Fitting a minibinder to the helices of an ESAT-6-like protein

This site on an ESAT-6-like protein poses a problem of mixed chemistry. Its helices present leucines, isoleucines and aromatic rings right beside acidic, basic and hydroxyl groups. A binder has to cover the greasy side chains without stranding the polar ones, which pay a price when they lose water and find no partner.

The target sequence is: MSDGQFTVTAQEMMDFAGKIETAIGQIEQERSALQTTVDNITGGWKGQAADAYKSLQTQVNEDVKKLKESLTAIKHAIELTTKHYASAEEEQKSLFGPQG

The starting binder, 83 residues long, is: QTEKERLIAYLERMKKRVKELFSTGDPEEGELVKIVDKNLDYFEERLEKKPDNPLVLAFLAADIKILFEAFDEFLELLKAPKQ

In silico complex, binder last:
């Protein structure tokens, strides 16, 4: 019918959404590992050296927050696109099937 | 410094691709792309203000590469018909 502009399957879109979810998890694991390392190095002590490490971790946490927000937005866009493909596929089945 | 320049080039390429999507894309997807564009400005400003700490730069580089790869792959899925 009229589908020459978008031929990517819903399966490929969902596979990519899964890859985004995995990337978000990996980023969080790296952030958490860094947080643990900073906590171990500072051992809960206080002072300018401890504050400098905690400030560095705060910066990394904020950067990771922005990254996760961006990846989530991309994943959401993929999910919306996949929904559109699923609807188009269902419409094609209706056209093909009723009198078949 | 060379790493900083490379990261800025990644960010500029992503910003250009985001603008192209805005000019031709679905309005609903456009809203999500605006979030990405705003956060690209954030990362660029981060690089400009704090170029000297090698640990911070390393984490920022990894974050930017992950975002670039995800966004680039998303654009490729939207652009090409599947054969």
């Amino acid at each position: 019918m009229s589908d020459g502009q978008f031929t990517v399957t819903a399966q490929e879109m969902m596979d990519f959404a899964g890859k985004i979810e995995t990337a978000i998890g990996q980023i969080e694991q790296e952030r958490s590992a860094l947080q643990t390392t900073v906590d171990n190095i500072t051992g809960g002590w206080k002072g300018q050296a401890a504050d400098a490490y905690k400030s560095l971790q705060t910066q990394v946490n904020e950067d990771v927050k922005k990254l996760k927000e961006s990846l989530t937005a991309i994943k959401h866009a993929i999910e919306l696109t996949t929904k559109h493909y699923a609807s188009a596929e269902e419409e094609q089945k209706s056209l093909f099937g009723p009198q078949g | 410094q060379t790493e900083k320049e490379r990261l800025i080039a990644y960010l500029e390429r992503m910003k250009k691709r985001v603008k192209e999507l805005f000019s031709t894309g679905d309005p609903e997807e456009g809203e999500l792309v605006k979030i990405v564009d705003k956060n690209l400005d954030y990362f660029e400003e981060r690089l400009e203000k704090k170029p000297d700490n090698p640990l911070v730069l390393a984490f920022l580089a990894a974050d930017i590469k992950i975002l670039f790869e995800a966004f680039d792959e998303f654009l490729e899925l939207l652009k090409a018909p599947k054969q």

Every structure here is computed, and every verdict on binding comes from a prediction of the interface, with nothing measured. Each variant is built on the best design so far, which I call the reference, and is compared with it.

The first variant changes binder asparagine 39 to glutamine, and it comes out behind in the prediction. Asn39, on the binder's second helix, lies against target Lys66 and hydrogen bonds to its backbone and to target Glu69 and Ser70. Gln39 only rests against Ser70. The amide is the same, so the extra methylene probably carries it past its partners. Asn39 stays.

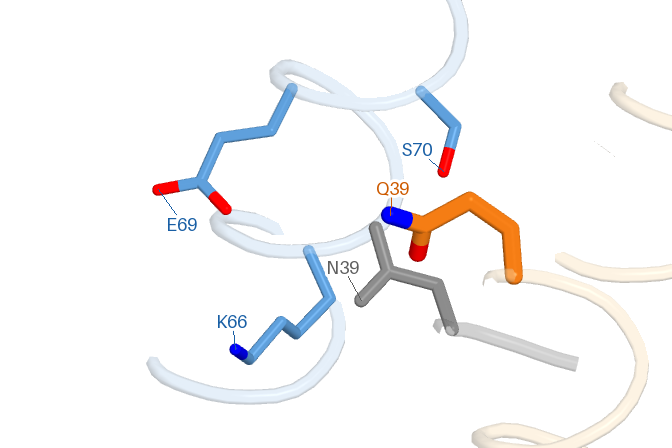
Asparagine 39 to glutamine beside target Lys66, Glu69 and Ser70, with the old side chain gray, the new one orange and target residues blue. Only one of the repeated predictions is pictured each time, with dashes for its possible hydrogen bonds; only those that persist from model to model count as bonds in the text.

Next come three binder swaps together: leucine 32 to alanine, phenylalanine 43 to lysine and alanine 70 to leucine. The prediction puts this variant far behind, with no reliable placement on the target. In the reference, Leu32 covers target Ala73, His76 and Ala77, Phe43 lies across target Asp63, Lys66 and Leu67, and Ala70 grazes target Phe16, Leu71 and Ile74. Lost surface, a new charge near target Lys66 or crowding could each be responsible. None of the swaps is kept.

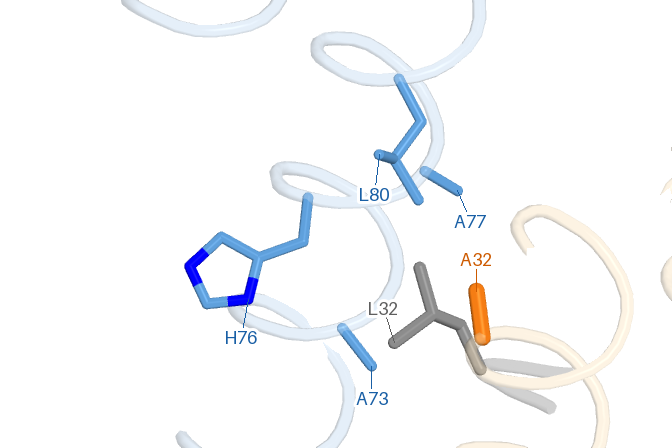
Leucine 32 to alanine, with target Ala73, His76, Ala77 and Leu80.

With binder leucine 60 changed to isoleucine, the design comes out behind. Leu60, on the third helix, sits against target Asp63, which Ile60 hardly reaches. Binder Phe59 gains target Val64 and binder Leu67 gains target Leu71, but that does not compensate. Isoleucine branches closer to the backbone, which may suit both the helix and this contact less well, so leucine remains.

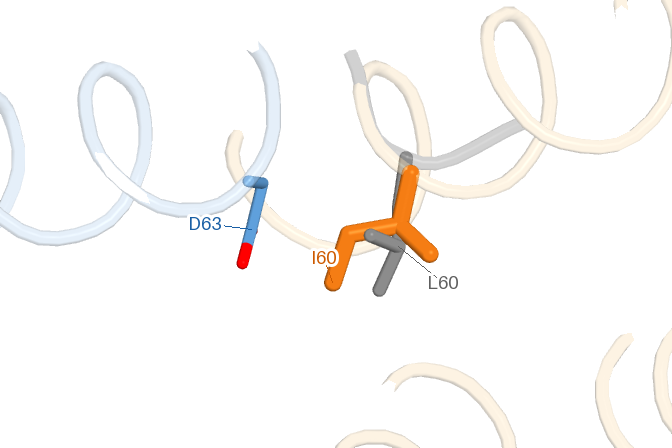
Leucine 60 to isoleucine next to target Asp63.

Swapping binder leucine 67 to glutamate also lands behind, and the model no longer settles on a trustworthy pose. The leucine sits midway along the third helix, against the target's own Leu67 and Ser70. A carboxylate there would presumably lose water with no positive charge to meet it. The reference is unchanged.

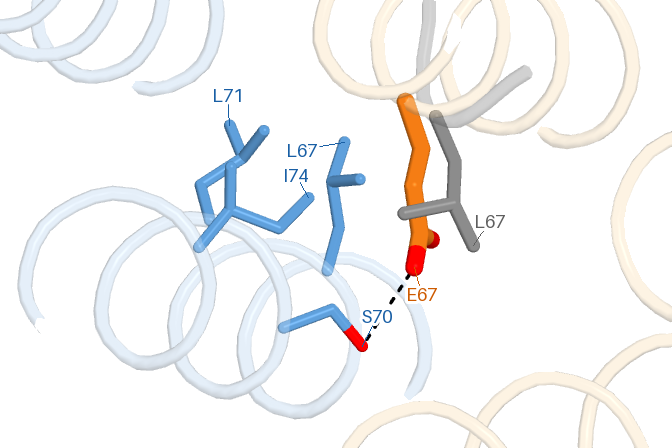
Leucine 67 to glutamate among target Leu67, Ser70, Leu71 and Ile74.

Binder tyrosine 42 to lysine comes out far behind in the prediction. Tyr42, on the second helix, hydrogen bonds to target Asp63 while resting on that residue and Lys66. The variant has no dependable pose to inspect. Lysine could in principle pair with the aspartate, but my inference is that it cannot replace the broad ring and may be repelled by target Lys66. Tyrosine stays.

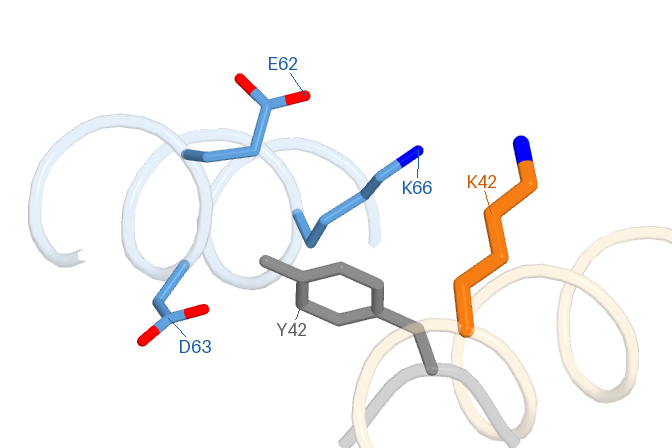
Tyrosine 42 to lysine, with the variant laid onto the earlier design's pose near target Glu62, Asp63 and Lys66.

Changing binder leucine 77 to phenylalanine moves the design ahead. Leu77, late in the third helix, contacts target Met13 and Phe16. The ring keeps both and extends to target Glu12, although binder Leu67 loses touch with target Leu67. Methionine and phenylalanine are good neighbors for an aromatic group, and the larger side chain seems to fill the space better. This becomes the reference.

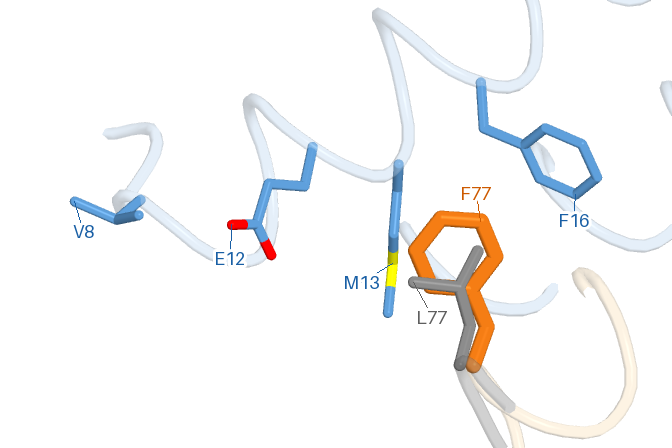
Leucine 77 to phenylalanine, with target Val8, Glu12, Met13 and Phe16.

Binder proline 81 to alanine comes out ahead as well. Pro81, at the end of the third helix, has no consistent contact with the target. Ala81 rests on target Tyr85 and hydrogen bonds to it through the binder's backbone. Elsewhere, binder Phe59, Ile66 and Ala80 gain target Ile27, Leu67 and Phe6, respectively. Removing proline's ring probably lets the helix end adopt a shape that meets the tyrosine. Ala81 is carried forward.

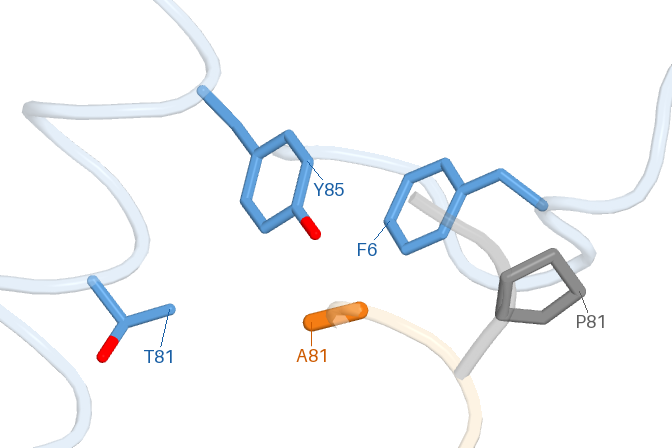
Proline 81 to alanine near target Phe6, Thr81 and Tyr85, with the old binder laid onto the new pose.

Taking the same binder position from alanine 81 to glycine leaves the design far behind. Gly81 only brushes target Tyr85, and the hydrogen bond is gone. Binder Phe59, Ile66 and Phe74 also lose target Ile27, Leu67 and Phe16, respectively. Removing proline is evidently not enough: alanine's methyl group and its preference for a helix both seem useful, so it stays.

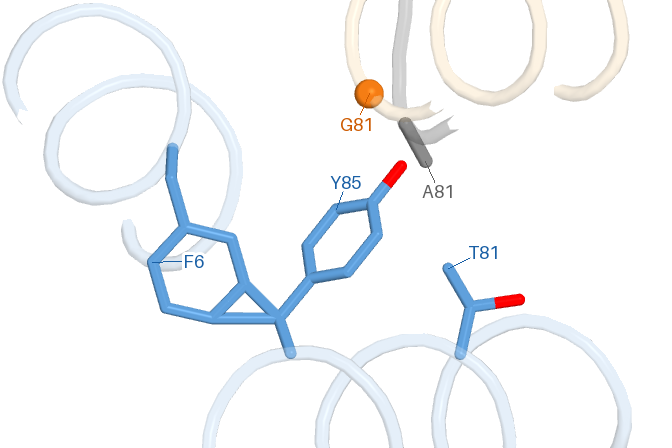
Alanine 81 to glycine, with target Phe6, Thr81 and Tyr85.

For binder lysine 82 to histidine, the prediction is about level with the reference. Neither residue holds a lasting contact from this spot near the chain's end, which likely explains the indifference. Binder Ala80 loses target Phe6 at no apparent cost. Lys82 is retained.

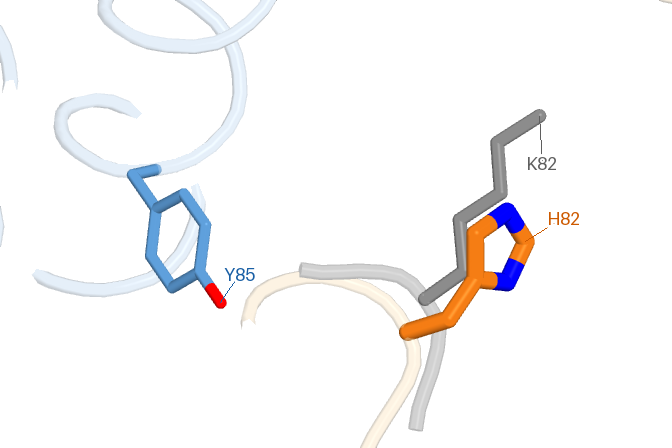
Lysine 82 to histidine, shown with target Tyr85.

The next variant combines binder leucine 32 to glutamate, asparagine 53 to serine and valine 56 to alanine, and it comes out ahead. On the second helix, Leu32 in the current reference touches target Ala73, Ile74 and Ala77. Glu32 keeps the alanines, trades Ile74 for His76 and hydrogen bonds to that histidine, a sensible partner for a carboxylate. In the loop, Ser53 gives up the contact Asn53 had with target Leu56. On the third helix, Ala56 just skims Leu56, where Val56 met both it and target Gln59.

The effects spread further. Binder Glu29 gains target Ala77 and a hydrogen bond to Thr81, and binder Val36 gains target Ile74. Meanwhile binder Leu55 loses target Leu34, and binder Phe59 loses target Ile27 and Glu30. The new polar contacts may outweigh the lost packing, but no single swap can take the credit. All three enter the reference.

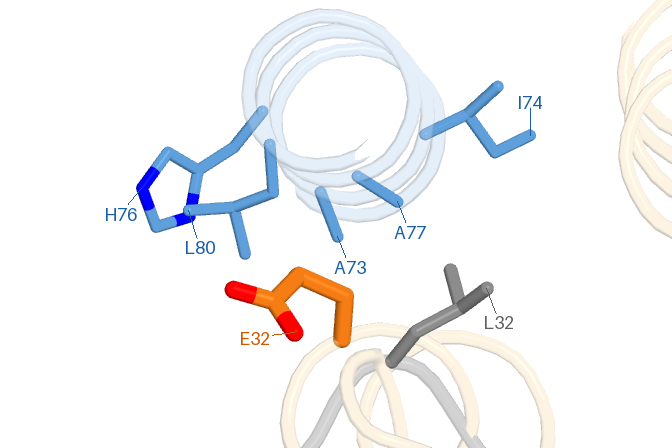
Leucine 32 to glutamate, with target Ala73, Ile74, His76, Ala77 and Leu80.

Binder glutamate 76 to glycine puts the design ahead in the prediction. This third-helix position has no steady target contact before or after. Its neighbor Phe77, however, picks up target Ile78 and regains Glu12. A looser backbone or the loss of a negative charge might help the ring settle, though the contacts do not establish a cause. Gly76 is kept.

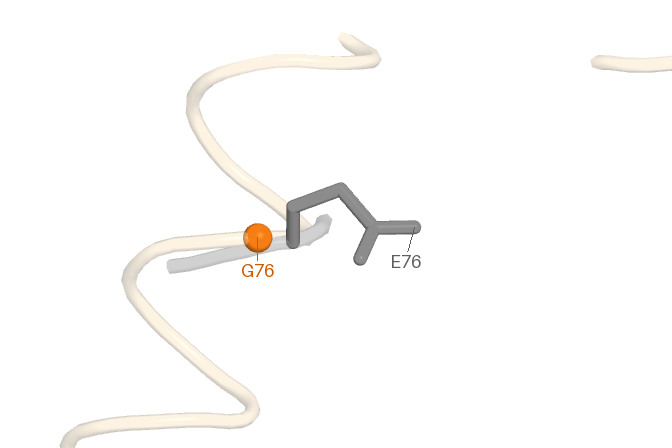
Glutamate 76 to glycine, with no target residue close enough to be drawn.

When binder phenylalanine 74 goes to histidine, the variant falls behind. Phe74, on the third helix, reaches target Phe16, Ile74, Ala77 and Ile78, and His74 keeps only the last two. Binder Glu28 also loses its hydrogen bond to target His84, while binder Ile35 and Val36 lose target Glu69 and Ser70, respectively. A smaller, polar ring appears to be a poor match for so greasy a patch. Phe74 remains.

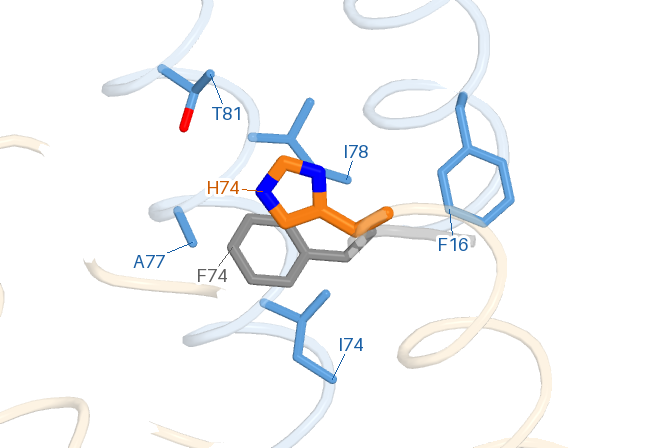
Phenylalanine 74 to histidine among target Phe16, Ile74, Ala77, Ile78 and Thr81.

Binder asparagine 39 to histidine comes out roughly even. His39 lies against target Lys66 and Ser70 and still hydrogen bonds to Glu69. It gives up asparagine's bonds to Ser70 and the Lys66 backbone, and binder Ile35 loses target Glu69. Unlike glutamine, it preserves part of the polar network, which may be enough. The reference keeps Asn39.

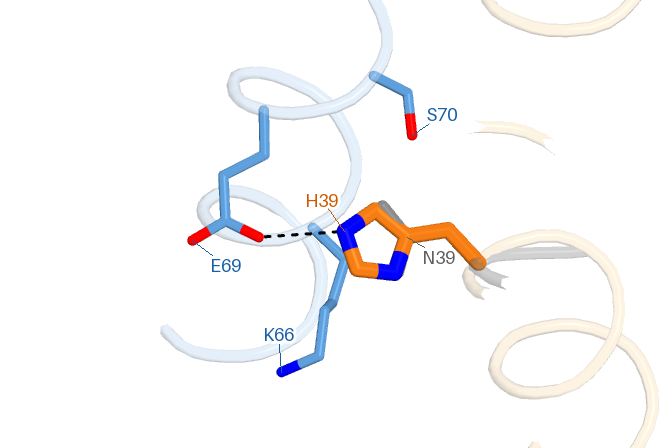
Asparagine 39 to histidine beside target Lys66, Glu69 and Ser70.

There is little to choose, either, when binder asparagine 39 goes to aspartate. Asp39 touches target Lys66 and Ser70 and hydrogen bonds to the serine, but loses the other bonds and brings its charge close to target Glu69. The nearby lysine may offset that repulsion. Both tolerated replacements keep the Lys66 contact and some hydrogen bonding, which glutamine loses. Asn39 again stays.

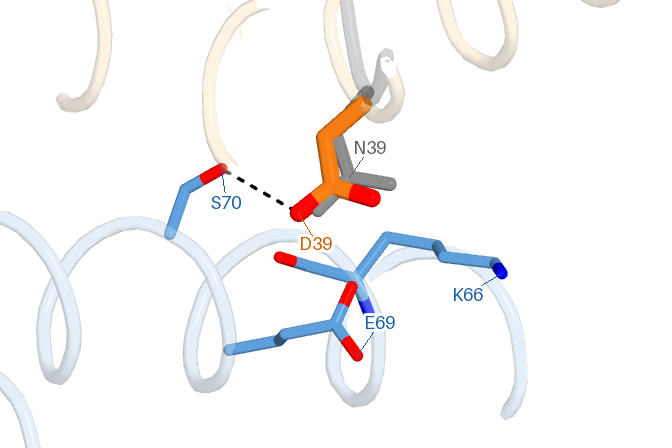
Asparagine 39 to aspartate, with target Lys66, Glu69 and Ser70.

Together, binder glutamate 32 to aspartate, isoleucine 35 to tyrosine and phenylalanine 77 to asparagine come out far behind. Asp32 keeps the bond to target His76 and adds one to the Ala77 backbone, but loses Ala73, and binder Glu29 loses target Ala77. Tyr35, on the second helix, meets target Glu69 and Ala73 just as Ile35 does. Asn77 retains only target Met13, whereas Phe77 also covers Val8, Glu12, Phe16 and Ile78. That lost hydrophobic cover is the likeliest cause, although this variant cannot isolate it. All three swaps are dropped.

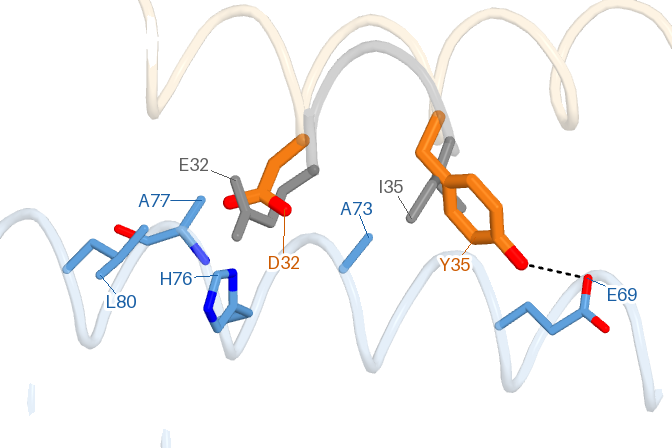
Glutamate 32 to aspartate and isoleucine 35 to tyrosine, with target Glu69, Ala73, His76, Ala77 and Leu80.

Binder aspartate 63 to tyrosine ends up about level in the prediction. On the third helix, the aspartate touches target Leu67 and sits near the like charge of the target's own Asp63. Tyrosine removes that repulsion and lies against target Asp63, Val64 and Leu67, and binder Ala70 gains target Ile74. However, binder Ile66 loses target Ile27 and Leu67, and binder Phe74 loses target Phe16. The gains and losses seem to cancel, and aspartate stays.

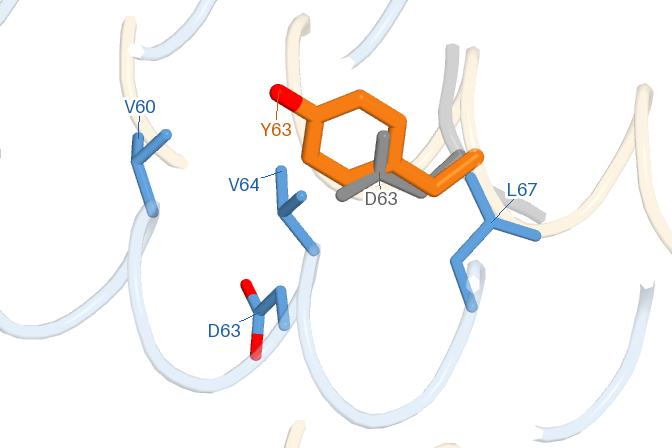
Aspartate 63 to tyrosine, with target Val60, Asp63, Val64 and Leu67.

The best design overall is therefore the one carrying Glu32, Ser53, Ala56, Gly76, Phe77 and Ala81. It comes out far ahead of the start, with a confidently predicted interface.

Its sequence is: QTEKERLIAYLERMKKRVKELFSTGDPEEGEEVKIVDKNLDYFEERLEKKPDSPLALAFLAADIKILFEAFDEFLGFLKAAKQ

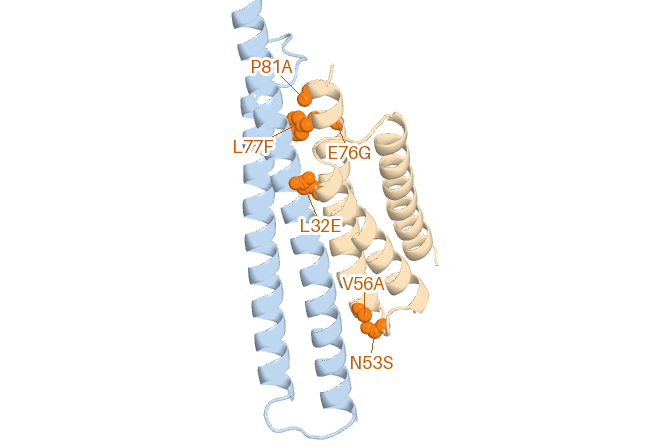
The whole final complex, with the target pale blue, the binder pale orange and side chains that differ from the start as orange spheres.

For this target, the predictions favor a mostly hydrophobic face on the binder's third helix. That means leucines at 60 and 67, Phe74 against target Phe16, Ile74 and Ile78, and Phe77 over target Met13 and Phe16. Binder Phe59, Ile66 and Phe71 extend that face, though none was swapped. At the helix end, alanine is preferred at 81, against target Tyr85.

Along the binder's second helix, the predictions favor Tyr42 at target Asp63, supported by Phe43 and the salt bridge from Arg46, and a compact hydrogen-bonding residue at 39 facing target Lys66, Glu69 and Ser70. Binder Glu32 suits target His76, though the evidence comes from a combined variant, and glycine is preferred to glutamate at 76 for unclear reasons. The binder choices to avoid, on these predictions, are charged or polar groups at 67 and 74, probably a small polar residue at 77, lysine at 42, glutamine at 39, isoleucine at 60, and proline or glycine at 81.